Scientist: Let's set out both chains, starting with the target, the bacterial ribonuclease VapC: MRFLIDTCVVAEWKRQRPEPAVLDWLDTLEREDMAFSILTVGELSKGILRLPEGPRRDELQAWLQELRDLYAPQILPLLFPEVEAWAEISAAAERNGTPVAAIDGLLAGTARAHGLTVATRNTVDFLPTGVPLFDPWTGAWHNR
And this is the starting minibinder, 75 residues long: MLPPLSAEELYRYFSEFVEKEPRVRSEEEEEALAEELERLIEAAGGVAAFAEAVESRGIPHRIVKRALFRIKFNR

The predicted pose of the binder on its target:
């Protein structure tokens, strides 16, 4: 099973008191099971840059750089396939009166373009996209 | 220049991470694991180079990942 791993799941690797179920699930994955969006890298970077300057911010910047280097082959772009899938998803959601936030729609487009399941805690936000979802906090699957 | 990592050194180190439910470690044991991991990473030339070198010798990524995220990055 191949997953597009959302920002909240990636952040669990660095939380002070991470949820054991999420870490246990992450521990089961091989490289071929994992994908990341370039947007997730951007969201992590933005979150770190919002912190005050200091040792914690420096630590997180180093961590994010090491994560990027470690998983460079698994970081997916936003090119024609991803953007075209996003356009289809976003237009359909808007026609149905259930618009999706731009970042979530682009993640869903990326997942559809690559045949991936989105791993996220925020499954409610993704439901209108129709893409397969997995919540590693609860073990629940949606749109399977 | 990156020194050669012996297969035996790598298998011995990563034996601590084979079990799905790792044994409870003392703080001294965790510090020793972290220090050796940092030494191995530095010798390889960084985290990505280390992971590639270890995985090319047949240690699954899931086991390398346990060491990186439970020992190095969680400190």
């Amino acid at each position: 099973m191949r997953f597009l791993i959302d920002t909240c799941v990636v952040a669990e690797w660095k939380r002070q008191r991470p949820e054991p179920a999420v870490l246990d699930w992450l521990d089961t994955l091989e490289r071929e099971d994992m994908a990341f969006s370039i947007l997730t890298v951007g969201e992590l970077s933005k979150g770190i840059l919002r912190l005050p300057e200091g040792p914690r911010r420096d630590e997180l910047q180093a961590w994010l750089q090491e994560l990027r280097d470690l998983y460079a082959p698994q970081i997916l772009p936003l090119l024609f396939p991803e953007v075209e899938a996003w356009a289809e998803i976003s237009a359909a959601a808007e026609r149905n009166g259930t618009p999706v936030a731009a970042i979530d729609g682009l993640l869903a487009g990326t997942a559809r373009a690559h045949g991936l399941t989105v791993a996220t805690r925020n499954t409610v936000d993704f439901l209108p996209t129709g893409v397969p979802l997995f919540d590693p906090w609860t073990g629940a699957w949606h749109n399977r | 220049m990156l020194p050669p990592l012996s297969a035996e050194e790598l298998y011995r180190y990563f034996s601590e991470f084979v079990e799905k439910e790792p044994r409870v470690r003392s703080e001294e044991e965790e510090e020793a694991l972290a220090e050796e991991l940092e030494r191995l990473i530095e010798a390889a030339g960084g985290v990505a180079a280390f992971a590639e070198a270890v995985e090319s010798r047949g240690i699954p990524h899931r086991i390398v990942k346990r060491a990186l995220f439970r020992i190095k990055f969680n400190r």
Where does the binder sit?

Colleague: On a mostly helical patch of the target. Trp13, Leu23, Leu67, Leu70 and Tyr71 supply greasy and aromatic surface. Around them lie acidic residues, Asp24, Asp27, Glu30 and Glu66, plus a basic one, Arg31. The binder covers this with helix 3 (Val47, Ala48, Glu55) and above all helix 4, from His61 to Phe73. The poses, like every effect on binding I mention, come from a structure prediction model; none of it has been measured in a laboratory.

Scientist: The first edit is on helix 3 of the binder: Glu55 to Ala. What happens?

Colleague: It is predicted to weaken binding greatly. In the reference, Glu55 lies against the target's Arg31 and forms a salt bridge with it. Alanine has no charge to offer, and the model no longer finds a reliable placement for the binder. Losing that charge pair is the likely reason.

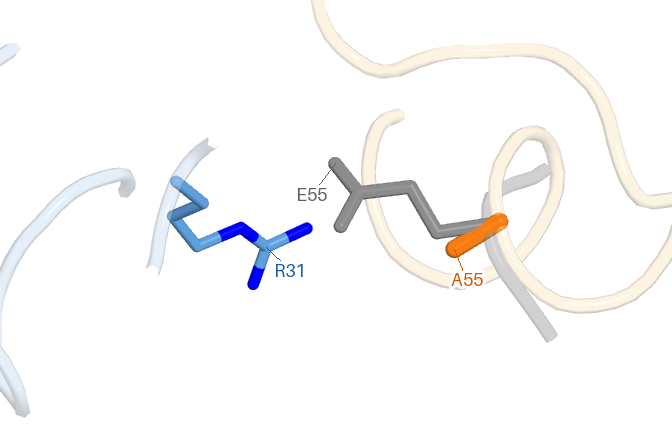
Glu55 to Ala in close-up, with the old side chain in gray, the new one in orange and the target's Arg31 in blue. Each close-up shows one of several predicted models, with close polar atoms joined by dashes; the text follows the consensus of the predictions, so the two can differ.

Scientist: Next, the loop just before helix 4. Pro60 to His?

Colleague: This variant is predicted to bind far worse. Pro60 only grazes the target's Glu30, so there is little contact to lose, yet the model again fails to settle on a pose. The contacts don't explain why.

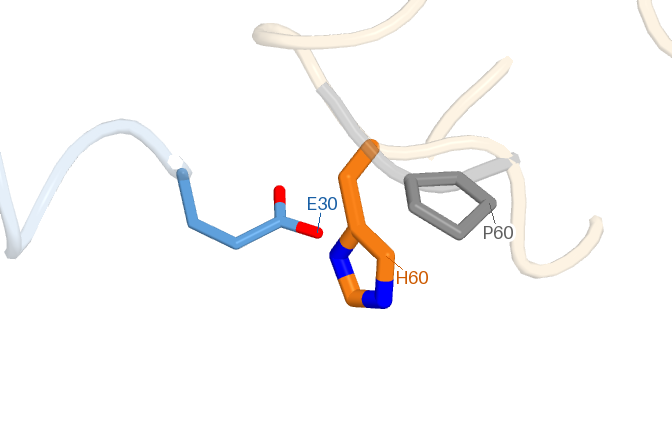
Pro60 to His, laid onto the reference's pose, with the target's Glu30.

Scientist: And Lys65 to Met, on helix 4?

Colleague: The modelled interaction gets weaker. Lys65 sits against the target's Trp13 and Met34, and its side chain hydrogen-bonds to the backbone of Leu26, Asp27 and Leu29. Met65 keeps Trp13 and adds Leu70 and Tyr71, but all three hydrogen bonds go. Nearby, the binder's Arg62 also loses its contacts with Glu30. Methionine's nonpolar side chain probably can't replace what lysine does among those backbone groups.

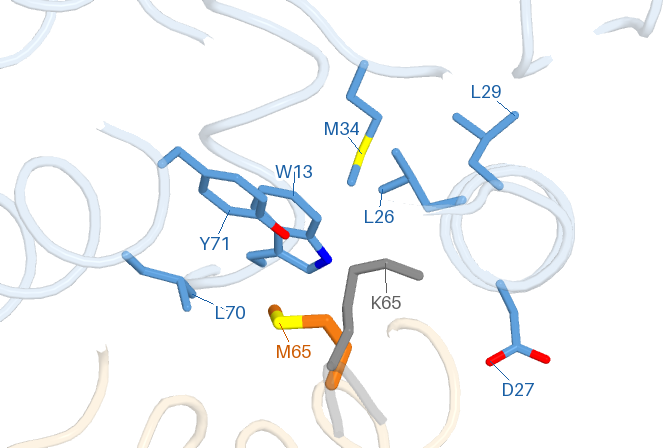
Lys65 to Met, with the target's Trp13, Leu26, Asp27, Leu29, Met34, Leu70 and Tyr71.

Scientist: One turn further along the same helix, Phe69 to Leu?

Colleague: It comes out behind in the prediction. Phe69 touches the target's Trp13, Leu67, Leu70 and Tyr71, while Leu69 keeps only Trp13. The binder's Arg70 also loses its salt bridges with Asp24 and Asp27, which may matter as much as the lost greasy contact.

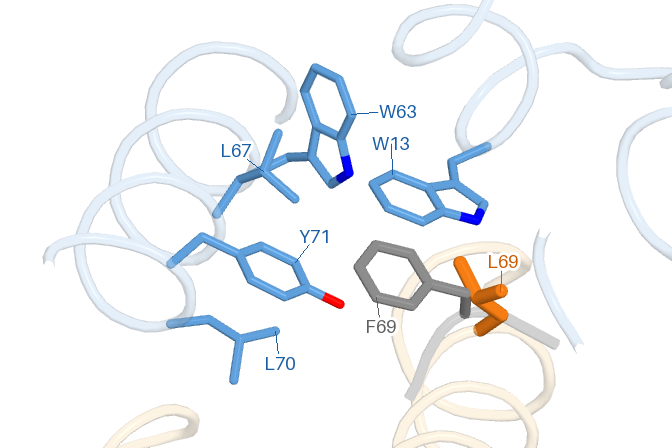
Phe69 to Leu, with the target's Trp13, Trp63, Leu67, Leu70 and Tyr71.

Scientist: What about Arg66 to Glu?

Colleague: A large predicted loss of affinity. Arg66 rests against the target's Asp27. Glutamate would bring a negative charge towards a negative residue, so repulsion is a fair inference, and the model gives no trustworthy pose.

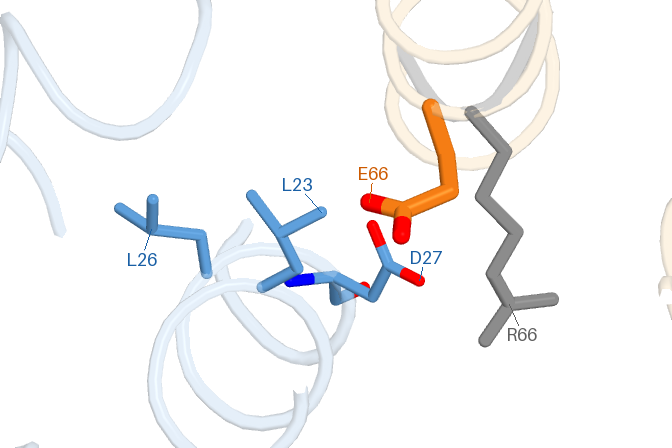
Arg66 to Glu, laid onto the reference's pose, with the target's Leu23, Leu26 and Asp27.

Scientist: Back to position 65, this time Lys65 to Leu?

Colleague: Binding is predicted to be much weaker, and the pose is unreliable. Like methionine, leucine is nonpolar and can't make lysine's hydrogen bonds to the backbone of Leu26, Asp27 and Leu29, which probably counts against it.

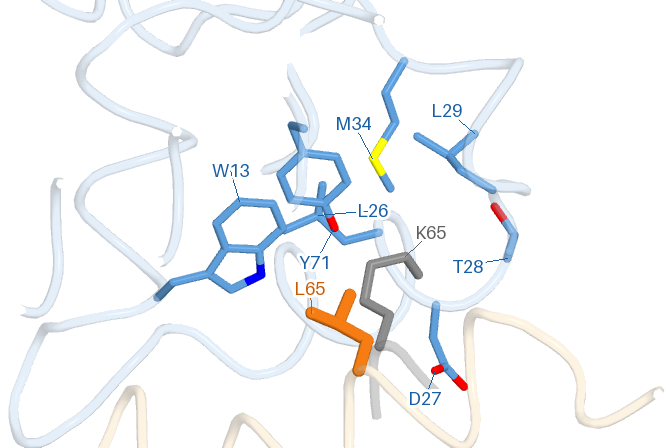
Lys65 to Leu, with the target's Trp13, Leu26, Asp27, Thr28, Leu29, Met34 and Tyr71.

Scientist: And Lys65 to Arg?

Colleague: This one is predicted to bind about as well as the reference, so the reference stays. Arg65 keeps its contact with Trp13 and its hydrogen bonds to the backbone of Leu26 and Leu29, but loses Asp27 and Met34. Around it, His61 gains a hydrogen bond to Arg31, while Phe69 lets go of Leu70 and Tyr71, and Arg70 drops its salt bridge with Asp24. Arginine's positive, hydrogen-bonding side chain probably stands in for most of lysine's role.

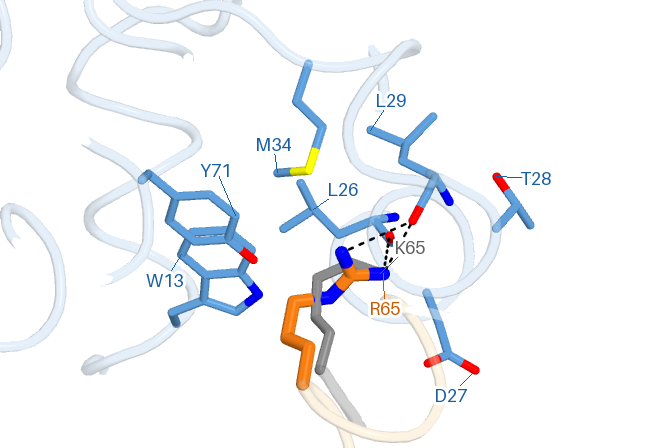
Lys65 to Arg, with the target's Trp13, Leu26, Asp27, Thr28, Leu29, Met34 and Tyr71.

Scientist: Now Arg62 to Glu, near the start of helix 4?

Colleague: It is predicted to weaken binding severely. Arg62 forms a salt bridge with the target's Glu30, and its backbone hydrogen-bonds to the same residue. Glutamate would set two negative charges against each other, a likely cause of the lost pose.

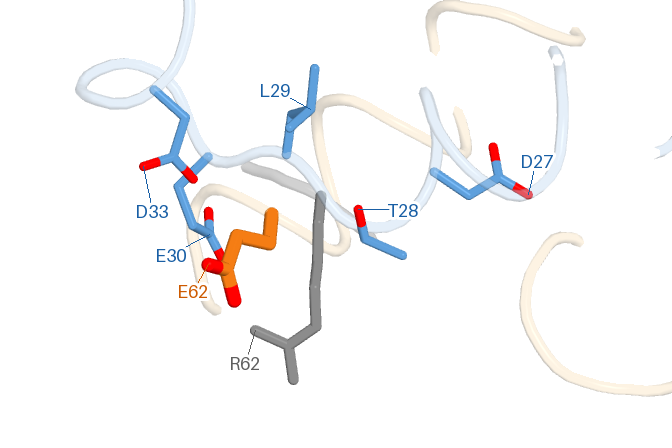
Arg62 to Glu, laid onto the reference's pose, with the target's Asp27, Thr28, Leu29, Glu30 and Asp33.

Scientist: Towards the far end of the helix, Lys72 to Arg?

Colleague: This edit is predicted to strengthen binding, so it is carried forward and Arg72 joins the reference. Lys72 forms a salt bridge with the target's Glu66, and Arg72 forms the same one. Either positive side chain suits that acidic residue; the contacts don't show why arginine does better.

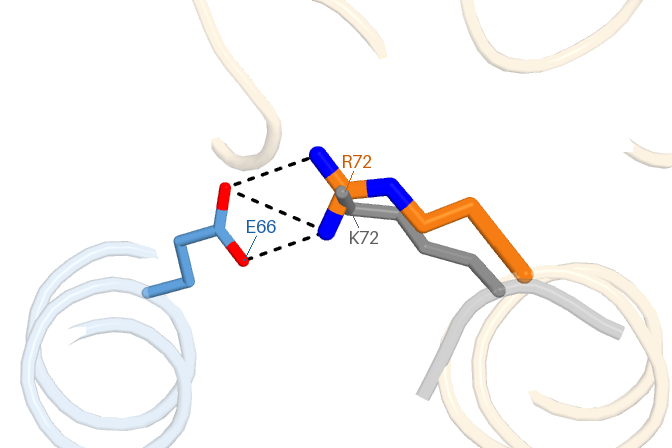
Lys72 to Arg, with the target's Glu66.

Scientist: With Arg72 in place, Phe69 to Val?

Colleague: The variant comes out ahead in the prediction, and Val69 is carried forward too. That isn't obvious from the contacts. Val69 touches only Trp13, giving up Leu67, Leu70 and Tyr71, as leucine did. Here, though, Arg70 keeps both its salt bridges, and Phe73 picks up Leu67. Against that, Glu55 no longer lies against Arg31 though its salt bridge remains, Lys65 loses its hydrogen bond to Asp27's backbone, and Leu68 loses Leu70. The contacts don't account for the net gain.

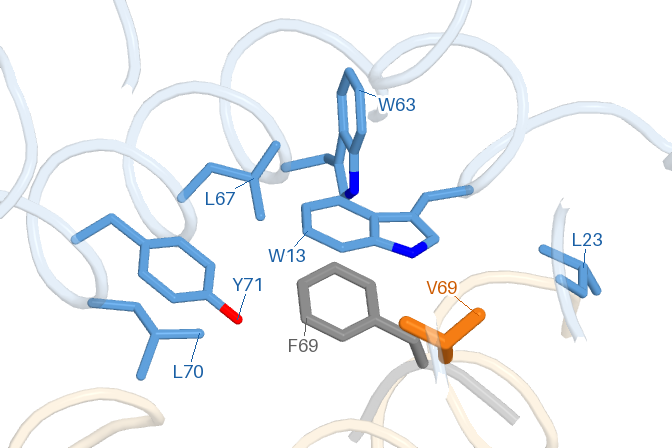
Phe69 to Val, with the target's Trp13, Leu23, Trp63, Leu67, Leu70 and Tyr71.

Scientist: So the reference now has Arg72 and Val69. What does Arg70 to Glu do to it?

Colleague: The modelled interaction gets much weaker. Arg70 lies against the target's Leu23 and forms salt bridges with Asp24 and Asp27. Glu70 ends up close to Asp27 with the same negative charge, so attraction probably turns to repulsion. New contacts from Arg62 to Asp27 and Thr28 don't make up for it.

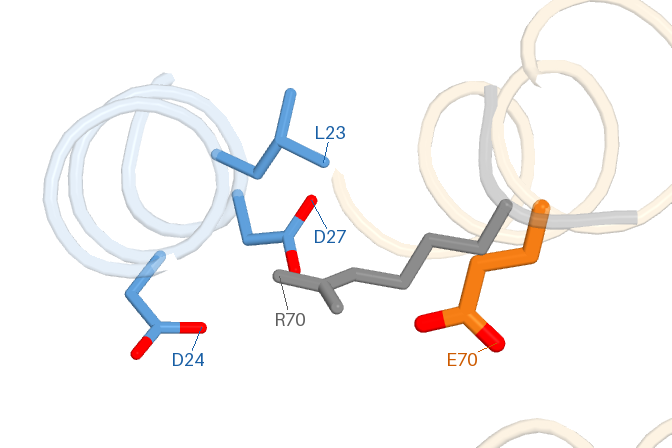
Arg70 to Glu, with the target's Leu23, Asp24 and Asp27.

Scientist: Leu68 to Phe?

Colleague: Predicted affinity drops sharply. Leu68 hardly meets the target's Leu70, whereas Phe68 presses against it. Meanwhile Val47 loses Leu70, and Arg70 loses Leu23 and its salt bridge with Asp24. The bulkier ring may be crowding its neighbours.

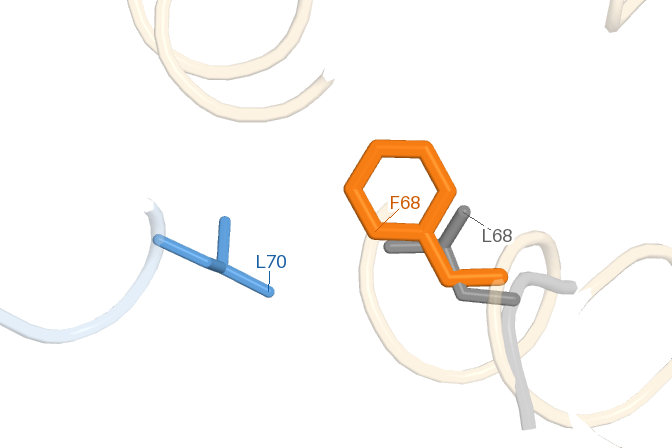
Leu68 to Phe, with the target's Leu70.

Scientist: At the recently changed position, Val69 to Ile?

Colleague: It is predicted to bind far worse. Both side chains are nonpolar, both rest on the target's Trp13, and no other contact changes. Isoleucine is slightly larger, but nothing in the contacts shows that size is the problem.

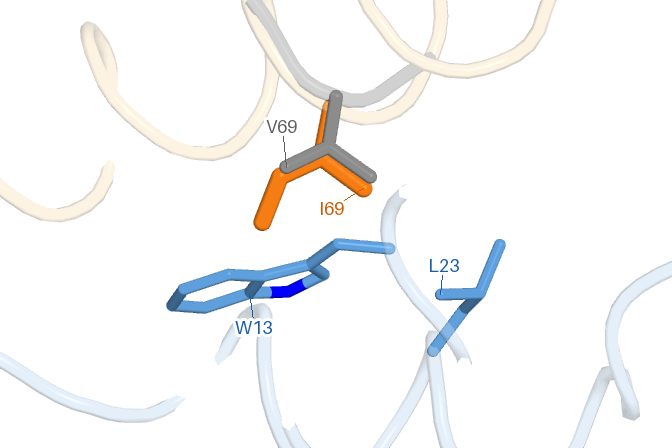
Val69 to Ile, with the target's Trp13 and Leu23.

Scientist: Lys65 to Arg again, now on this reference?

Colleague: This time it is expected to reduce affinity. Arg65 still touches Trp13 and hydrogen-bonds to the backbone of Leu26 and Leu29, but Met34 is lost, and so is the neighbouring Arg66's contact with Asp27. His61 again gains a hydrogen bond to Arg31. Those losses may explain the drop, though similar trade-offs made no difference before.

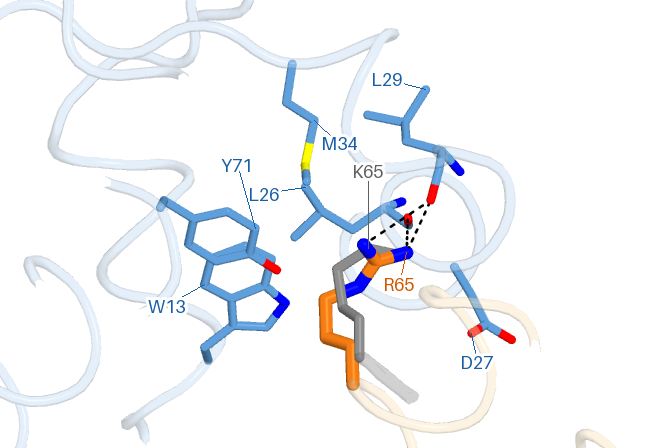
Lys65 to Arg on the updated reference, with the target's Trp13, Leu26, Asp27, Leu29, Met34 and Tyr71.

Scientist: Lys65 to His?

Colleague: Much weaker binding is predicted, with no dependable pose. Histidine is shorter than lysine and often uncharged, so it probably can't do the same job beside Leu26 and Leu29.

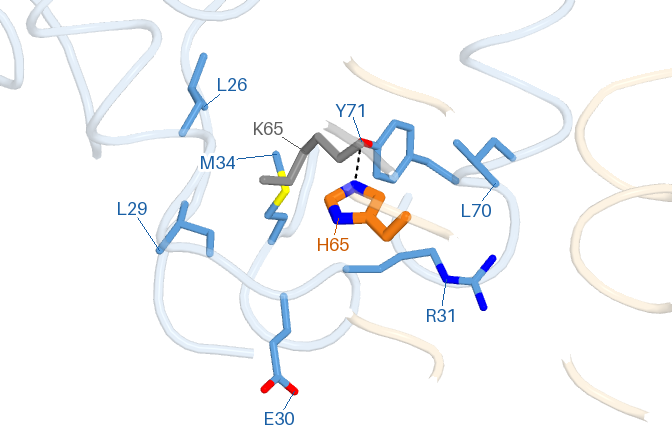
Lys65 to His, with the target's Leu26, Leu29, Glu30, Arg31, Met34, Leu70 and Tyr71.

Scientist: Then Arg66 to Lys?

Colleague: It is predicted to bind worse. In the current reference, Arg66 both touches Asp27 and forms a salt bridge with it. Lys66 keeps the touch but not the salt bridge, which is the likely cost even though the charge is unchanged.

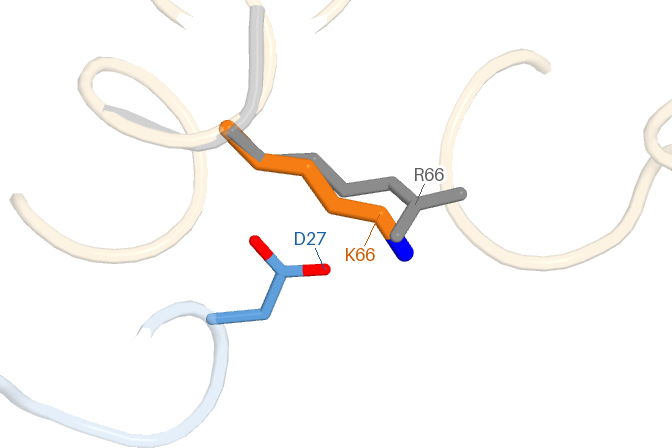
Arg66 to Lys, with the target's Asp27.

Scientist: And Lys65 to Gln?

Colleague: The prediction puts it far behind. Gln65 stays against Trp13 and hydrogen-bonds to Trp13 and Asp27, but it loses Met34 and the backbone of Leu26 and Leu29. Elsewhere, Asn74 gains a hydrogen bond to Arg15's backbone and Phe73 loses Leu67. Glutamine is polar but uncharged and shorter, so polarity alone seems not to be enough.

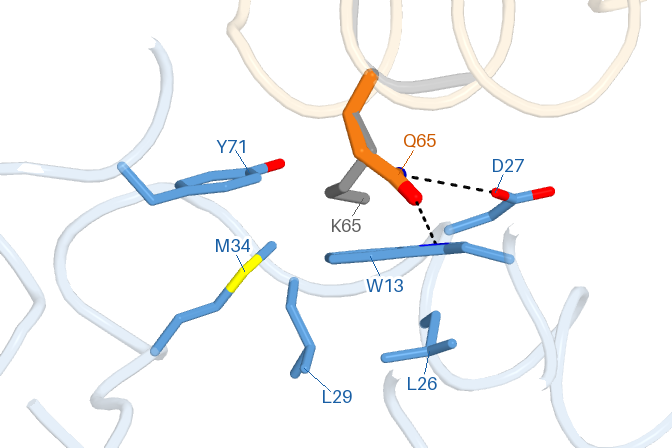
Lys65 to Gln, with the target's Trp13, Leu26, Asp27, Leu29, Met34 and Tyr71.

Scientist: At the very end of the chain, Arg75 to Tyr?

Colleague: Binding is predicted to weaken greatly. Arg75 only brushes the target's Glu59, while Tyr75 settles against Lys14. Phe73 gains Trp13 and Leu70, and Leu68 gains Leu70, yet Arg70 loses Leu23 and both its salt bridges. Losing those charge pairs probably outweighs the added greasy contact.

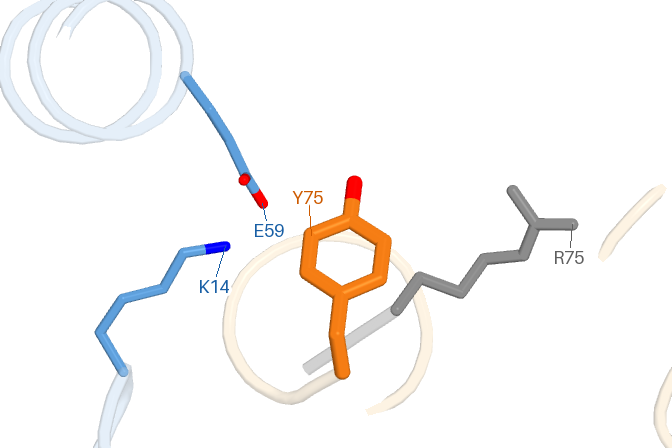
Arg75 to Tyr, with the target's Lys14 and Glu59.

Scientist: And Glu55 to Gln?

Colleague: A large predicted loss. Glutamine is close to glutamate in size but carries no charge, so it can't keep the salt bridge with Arg31, and the pose becomes unreliable. As with alanine, the missing charge is the likely reason.

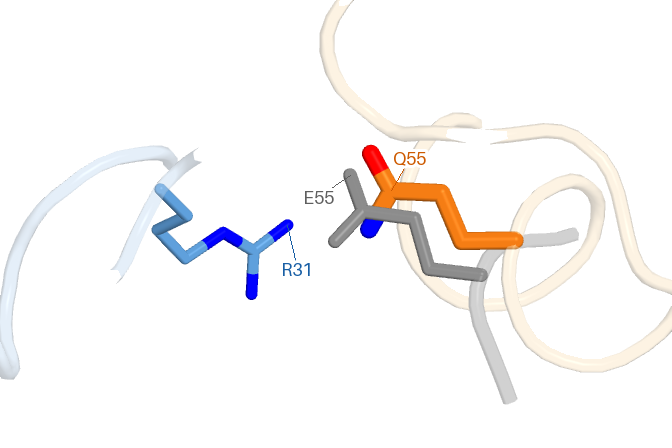
Glu55 to Gln, with the target's Arg31.

Scientist: Which design leads, then?

Colleague: The one carrying Lys72 to Arg and Phe69 to Val. It is predicted to bind far better than the starting design, and its modelled pose is confident: MLPPLSAEELYRYFSEFVEKEPRVRSEEEEEALAEELERLIEAAGGVAAFAEAVESRGIPHRIVKRALVRIRFNR

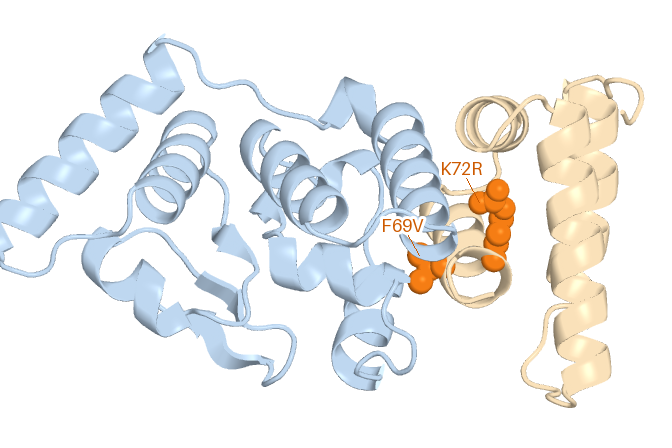
The whole complex, with the target in pale blue, the binder in pale orange and the side chains that differ from the start as orange spheres.

Scientist: What does this target want from a binder?

Colleague: The predictions favor a helix whose positive side chains meet the target's acidic residues: Arg62 at Glu30, Arg66 at Asp27, Arg70 at Asp24 and Asp27, and Arg72 at Glu66. Glutamate is heavily penalized at 62, 66 and 70, and lysine falls short of arginine at 66 and 72. On helix 3 the charge reverses: Glu55 faces Arg31, and neither alanine nor glutamine replaces it.

Position 65 wants a long, positive side chain that reaches the backbone of Leu26 and Leu29 while resting on Trp13. Lysine is the safest choice; arginine matches it in one background and trails in the other, while methionine, leucine, histidine and glutamine all fall behind.

Position 69 wants a small nonpolar side chain against Trp13. Valine beats phenylalanine and isoleucine directly; leucine lost to phenylalanine before Arg72 was present, so its comparison with valine is indirect. The contacts don't explain this preference.

Finally, avoid judging a position by its contacts alone. Pro60, Leu68 and Arg75 hardly touch the target, yet the one replacement tried at each is predicted to cost a great deal.